The target is a bacterial phosphoribosyl-ATP pyrophosphatase, an enzyme of histidine biosynthesis. The site spans several helices and a short loop, and mixes charged side chains with aromatic ones. The binder is a nanobody, numbered sequentially along its chain rather than by an antibody scheme.

Target sequence: MSDVLKQLEAVLEERKNADPDSSYVASLHSKGLETILKKVGEEATETVIAAVGGDDGQIVYETADLWFHTMVMLSHKGISHEAVLSELERRFGLSGIEEKASRKG

Starting nanobody: QVQLQESGGGLVQAGGSLRLSCAASGSDHEFNIMGWYRQAPGKQREFVAISLEDRIRYAGSVKGRFTISRDNAKNTVYLQMNSLEPEDTAVYYCNVERYVVQYWGQGTQVTVSA

At the outset, the nanobody's CDR1 lies against target Tyr24 and Tyr61. CDR2 reaches the loop around Asp21 and the helical Lys39, while CDR3 meets Val11, Arg15, Asp65 and Phe68. All structures and outcomes here are model predictions, with no experiment behind them. Mutations are always in the nanobody, and each design is built on and compared with the current lead, initially the starting sequence.

The first design changes Arg57 to Lys in CDR2 and Tyr99 to Ile in CDR3. Arg57 forms a salt bridge with target Asp21, while Tyr99 hydrogen-bonds to target Asp65 and rests against Phe68. The modelled interface deteriorates, and the nanobody cannot be placed reliably. Lysine keeps the charge but isoleucine has neither ring nor hydroxyl, making position 99 the likelier cause.

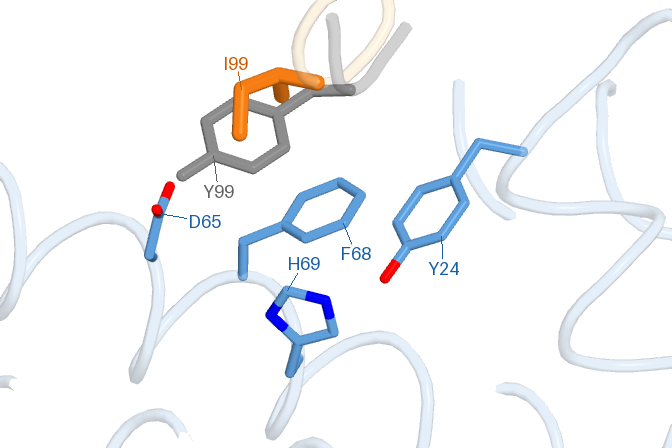
Tyr99 to Ile near target Asp65 and Phe68, with the old side chain in gray, the new one in orange and target residues in blue. Each close-up shows one of several predicted models, with close polar atoms joined by dashes; only those that persist from model to model count as bonds in the text.

Arg57 to Lys is next paired with Asn32 to His, in CDR1. The old residues touch target Asp21 and Tyr24, respectively. This design comes out ahead in the prediction and becomes the current lead. Both contacts persist, and nanobody Ile50 and Arg55 also engage Asp21, although Glu53 loses a hydrogen bond to target Tyr24 and Arg98 a salt bridge to Asp65. The histidine ring may suit Tyr24, but neither mutation can be credited alone.

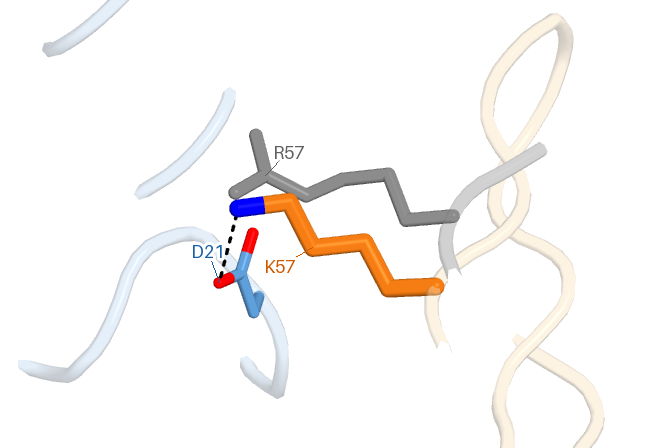
Arg57 to Lys beside target Asp21.

Tyr99 to Phe and Val100 to Thr alter neighbors in CDR3. Tyr99 hydrogen-bonds to target Asp65; Val100 sits against target Val11 and Phe68 and makes a backbone hydrogen bond to Arg15. The pair falls behind in the prediction. Phe99 still touches Asp65 and Phe68 and adds His69, but the hydrogen bond is gone. Thr100 keeps valine's contacts while bringing a hydroxyl to a hydrophobic patch. Either change could be costly.

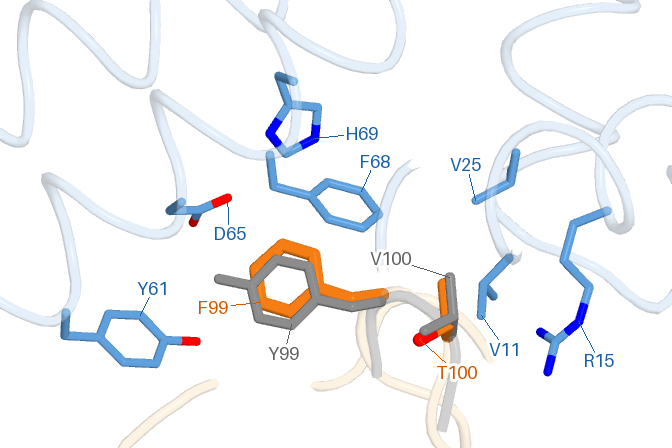
Tyr99 to Phe and Val100 to Thr among target Val11, Arg15, Asp65, Phe68 and His69.

Another design takes Glu53 to Tyr, at the CDR2 salt bridge to target Lys39, and Val100 to Ile, against Val11 and Phe68. The modelled interface deteriorates, leaving no dependable binding geometry. Both side chains grow, so crowding is plausible at either spot.

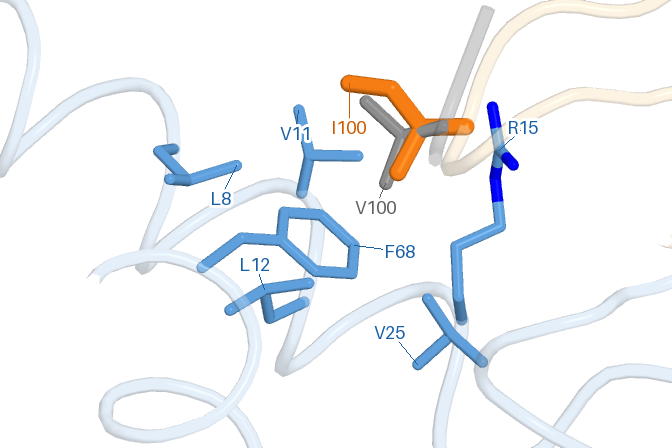
Val100 to Ile near target Val11, Leu12, Arg15 and Phe68.

Glu53 to Arg and Arg55 to Met both fall in CDR2. Glu53 pairs with target Lys39, and Arg55 with Asp21 and the backbone of Pro20. The result is far behind in the prediction, with the nanobody's position uncertain. Arginine at 53 would face the target's Lys31 and Lys39, so repulsion is a reasonable guess.

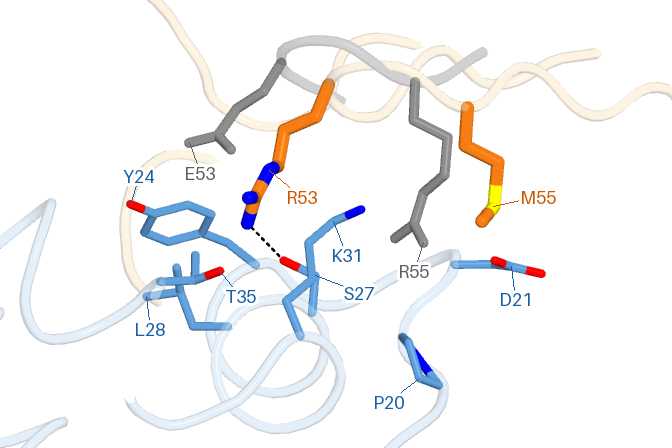
Glu53 to Arg and Arg55 to Met near target Pro20, Asp21, Tyr24 and Lys31.

Arg55 to Phe, at the same Pro20 and Asp21 contact, comes with Glu97 to His. In CDR3, Glu97 forms a salt bridge with target Arg15, hydrogen-bonds to the Tyr24 backbone and touches Ser23. The modelled interface deteriorates sharply, and no trustworthy complex emerges. Histidine probably cannot replace a carboxylate that accepts hydrogen bonds from both an arginine and the main chain, though Phe55 may contribute.

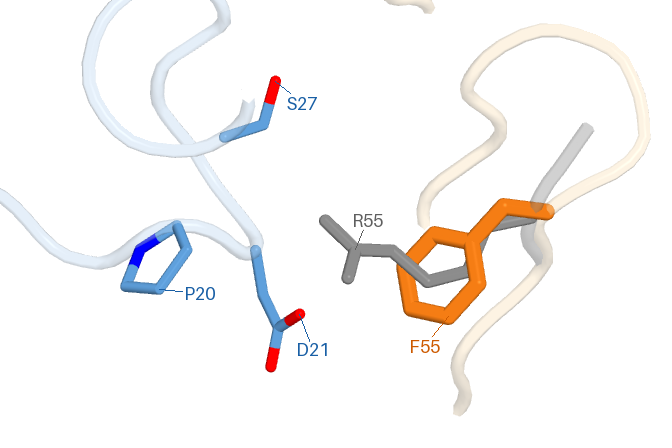
Arg55 to Phe, laid onto the earlier design's pose, near target Pro20, Asp21 and Ser27.

Glu97 to Ser and Val100 to Ile change residues that both bond to target Arg15, one by its side chain and one by its backbone. This design lands far behind in the prediction and lacks a reliable placement. Serine is neutral and likely too short to reach across from Arg15 to Tyr24.

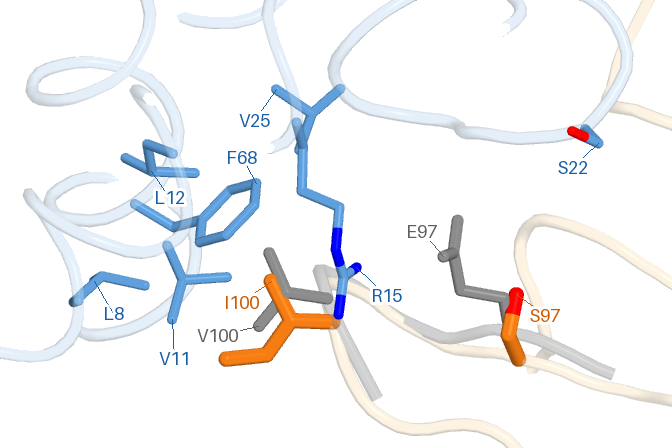
Glu97 to Ser and Val100 to Ile near target Val11, Arg15, Ser22 and Phe68.

Arg55 to Ile and Glu97 to Asn replace the salt-bridge partners of target Asp21 and Arg15. Again the modelled interface deteriorates greatly, and the docking is uncertain. Asparagine can hydrogen-bond, but it has neither the charge nor the length of glutamate.

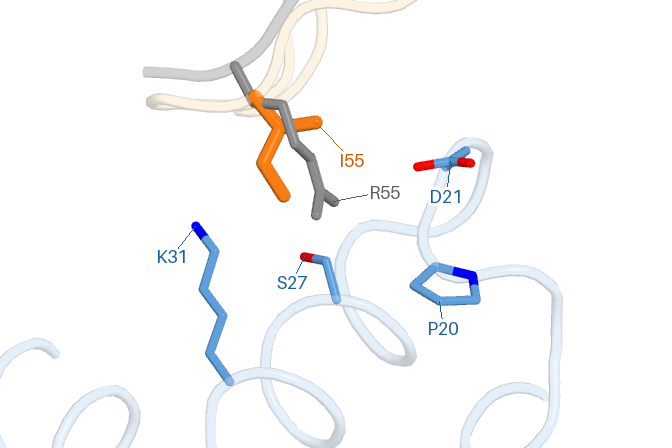
Arg55 to Ile near target Pro20, Asp21, Ser27 and Lys31.

Leu52 to Tyr, where CDR2 rests on target Ser27, is combined with Glu97 to Gly, opposite Arg15. The prediction puts this design far behind and settles on no clear complex. Tyrosine may be too bulky here, but the missing carboxylate at 97 is the feature shared with the preceding large losses.

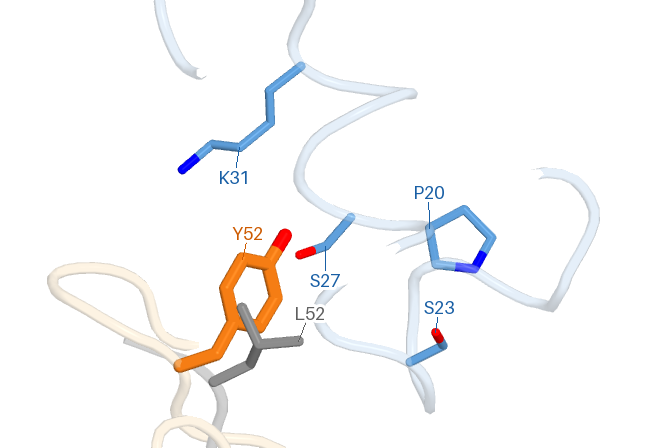
Leu52 to Tyr near target Pro20, Ser23, Ser27 and Lys31.

Within CDR3, Tyr99 to Pro is tried with Gln102 to Arg. Tyr99 lies on target Asp65 and Phe68, whereas Gln102 only grazes Ser22. A large deterioration of the modelled interface follows, with no credible placement. Proline removes the phenol and constrains the backbone, which could disturb the adjacent Val100 as well.

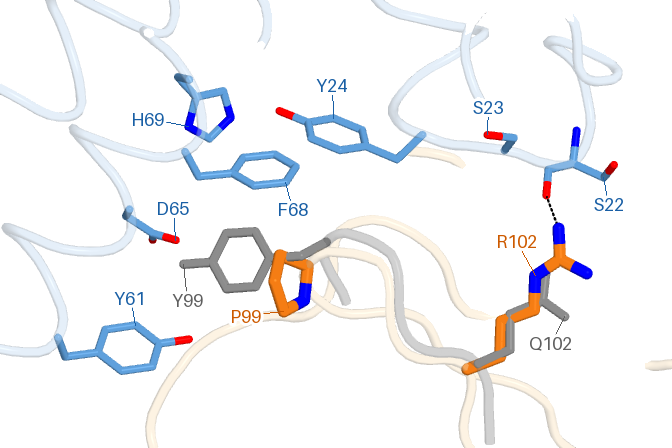
Tyr99 to Pro and Gln102 to Arg near target Ser22, Asp65 and Phe68.

Leu52 to Ala and Glu53 to Gln alter the CDR2 residues that meet target Ser27 and Lys39. The design comes out about level in the prediction, and the current lead stays. Ala52 makes no lasting contact, and Gln53 just brushes target Tyr24. The Lys39 salt bridge thus seems dispensable when a polar residue of similar size takes glutamate's place.

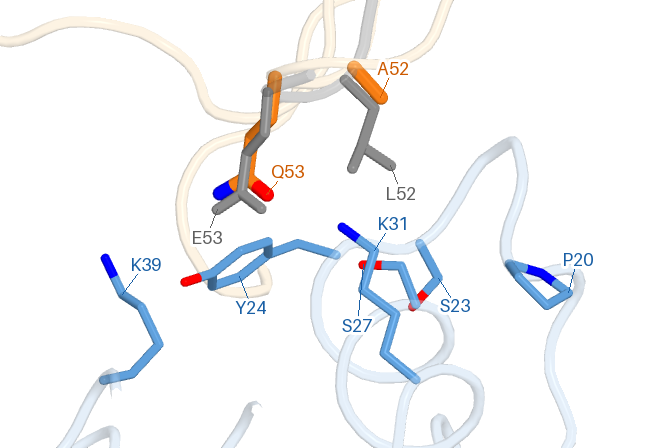
Leu52 to Ala and Glu53 to Gln near target Tyr24, Ser27, Lys31 and Lys39.

Arg55 to Gly, facing target Pro20 and Asp21, accompanies Tyr99 to Ile, facing Asp65 and Phe68. The modelled interface deteriorates. Gly55 is out of steady contact and Ile99 retains only Phe68, while nanobody Arg98 regains its salt bridge to Asp65. That bridge apparently does not make up for what is removed.

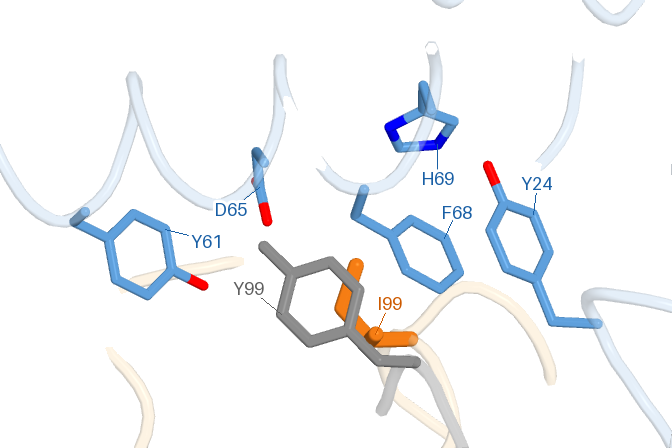
Tyr99 to Ile near target Tyr61, Asp65, Phe68 and His69.

In CDR1, Glu30 to Pro is paired with Ile33 to Val. Glu30 has no lasting target contact, and Ile33 lies along target Ser22, Ser23 and Tyr24. The modelled interface improves, and both mutations enter the current lead. Pro30 also stays off the target, Val33 touches only Tyr24, and nanobody Ile50 shifts from Asp21 to Ser22. The contacts do not explain the gain; proline might steady the loop.

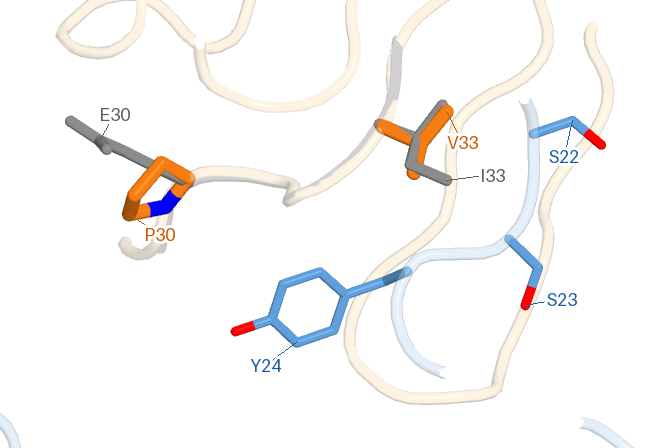
Glu30 to Pro and Ile33 to Val with target Ser22, Ser23 and Tyr24.

Glu53 to Leu comes with Glu97 to Asn. Glu53 now rests on target Tyr24 as well as pairing with Lys39, and Glu97 holds Arg15 and the Tyr24 backbone. The design comes out far behind in the prediction, without a convincing complex. Since the charge at 53 appeared expendable earlier, suspicion falls mainly on Asn97, though leucine may also be a poor neighbor for lysines.

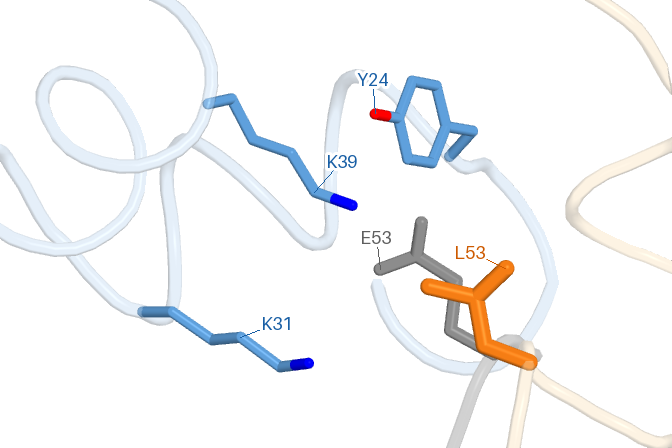
Glu53 to Leu, laid onto the earlier design's pose, near target Tyr24, Lys31 and Lys39.

Ile50 to Tyr, at the CDR2 contact with target Ser22, joins Val100 to Thr, against Val11 and Phe68. The modelled interface deteriorates. Tyr50 hydrogen-bonds to the side chain and backbone of target Asp21, and Thr100 keeps the old contacts. However, nanobody Glu53 leaves Tyr24, and Asp54 loses a salt bridge to target Lys31. The new bonds may come at the price of displacing CDR2, or threonine may be too polar for its patch.

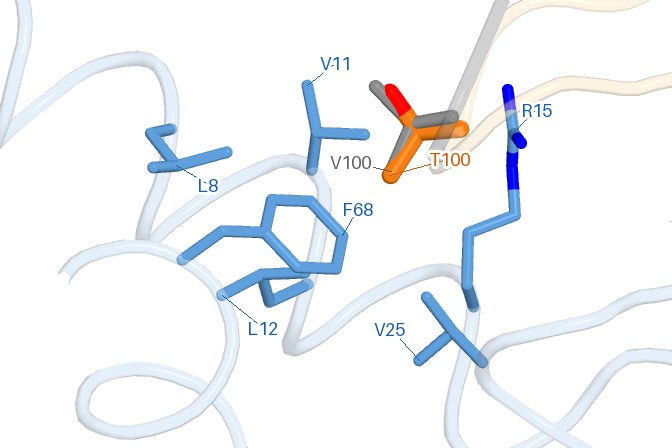
Val100 to Thr near target Val11, Leu12, Arg15 and Phe68.

Arg55 to Lys and Arg98 to Gln replace one arginine bonded to target Pro20 and Asp21 and another that skims Tyr61. This pair comes out ahead in the prediction and is carried forward. Neither new residue holds a steady contact, and nanobody Asp54 loses its bridge to Lys31, but Val33 gains target Ser22 and Leu52 gains Asp21. A closer fit to the target loop may be responsible. Arg55's bonds are evidently not essential, so their loss alone is unlikely to explain the earlier setbacks.

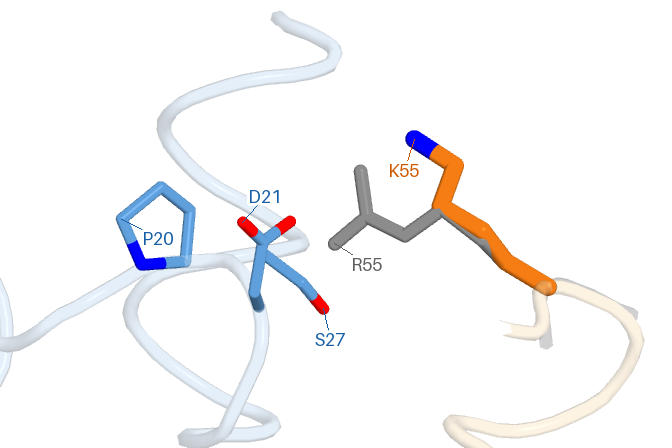
Arg55 to Lys near target Pro20, Asp21 and Ser27.

His29 to Leu changes the CDR1 residue lying on target Tyr61, and Gln102 to Glu changes a marginal contact with Ser22. The modelled interface improves, making this the current lead. Leu29 stays on Tyr61, and Glu102 makes no lasting contact. Nanobody Asp28 now touches Tyr61 and forms a backbone hydrogen bond to it, while Tyr99 gives up a hydrogen bond to the same residue. Leucine may seat CDR1 better on the ring, although its effect is not separated from that of Glu102.

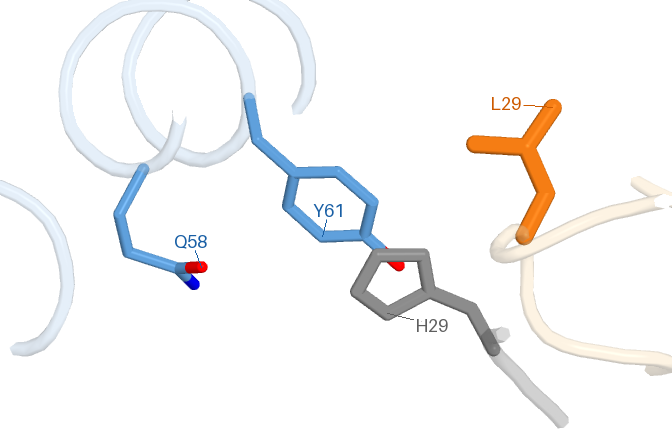
His29 to Leu beside target Gln58 and Tyr61.

Ile50 to Tyr, against target Ser22, is combined with Tyr99 to His, against Asp65 and Phe68. The design comes out far behind in the prediction, and its placement is unreliable. Histidine is aromatic and polar but may be too short to do tyrosine's job, and the bulk of Tyr50 could add to the loss.

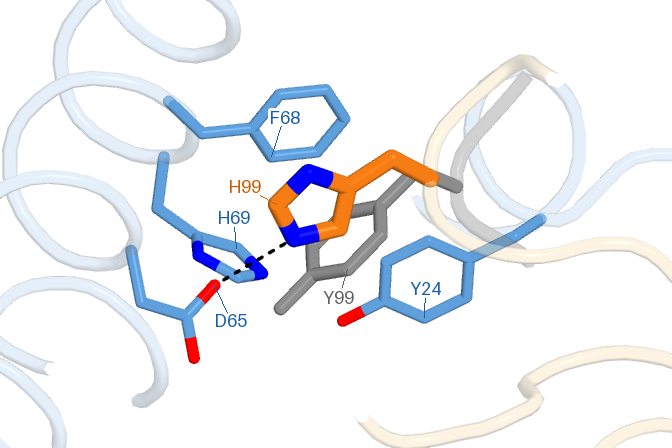
Tyr99 to His near target Tyr24, Asp65, Phe68 and His69.

The best design overall carries His29 to Leu, Glu30 to Pro, Asn32 to His, Ile33 to Val, Arg55 to Lys, Arg57 to Lys, Arg98 to Gln and Gln102 to Glu. It comes out far ahead of the start in the prediction, with a confidently modelled interface.

Its sequence: QVQLQESGGGLVQAGGSLRLSCAASGSDLPFHVMGWYRQAPGKQREFVAISLEDKIKYAGSVKGRFTISRDNAKNTVYLQMNSLEPEDTAVYYCNVEQYVVEYWGQGTQVTVSA

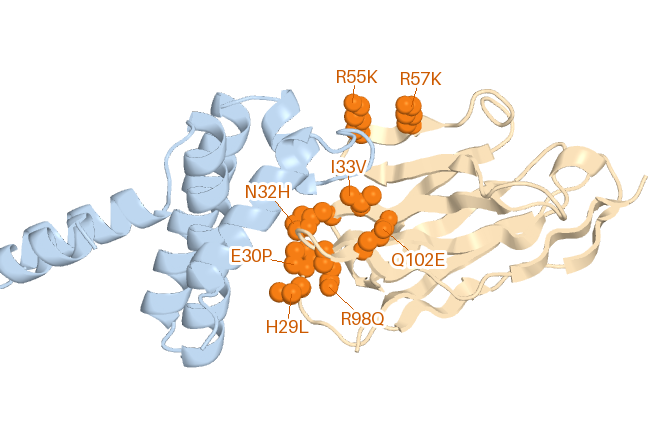
The whole final complex, with the target in pale blue, the nanobody in pale orange and side chains that differ from the start as orange spheres.

Against this target, the predictions favor keeping the core of CDR3: glutamate at 97 for target Arg15 and the Tyr24 backbone, tyrosine at 99 for Asp65 and Phe68, and a compact hydrophobic valine at 100 for Val11 and Phe68. Every design that alters one of these falls behind, most consistently by a wide margin at 97, although mutations always come in pairs and individual blame is inferred.

Around that core, they favor leucine at 29 and the Asp28 backbone against target Tyr61, histidine at 32 and valine at 33 against Tyr24, and a positive residue at 57 for Asp21. Aliphatic side chains at 50 and 52 cover the target loop, with alanine apparently tolerated at 52. Position 53 suits glutamate, which pairs with target Lys31 and Lys39 in the best design, or the similar glutamine. Positions 30, 55, 98 and 102 need no steady target contact. The predictions argue against tyrosine at 50 or 52, positive or hydrophobic residues at 53, and even conservative substitutions at 99 and 100.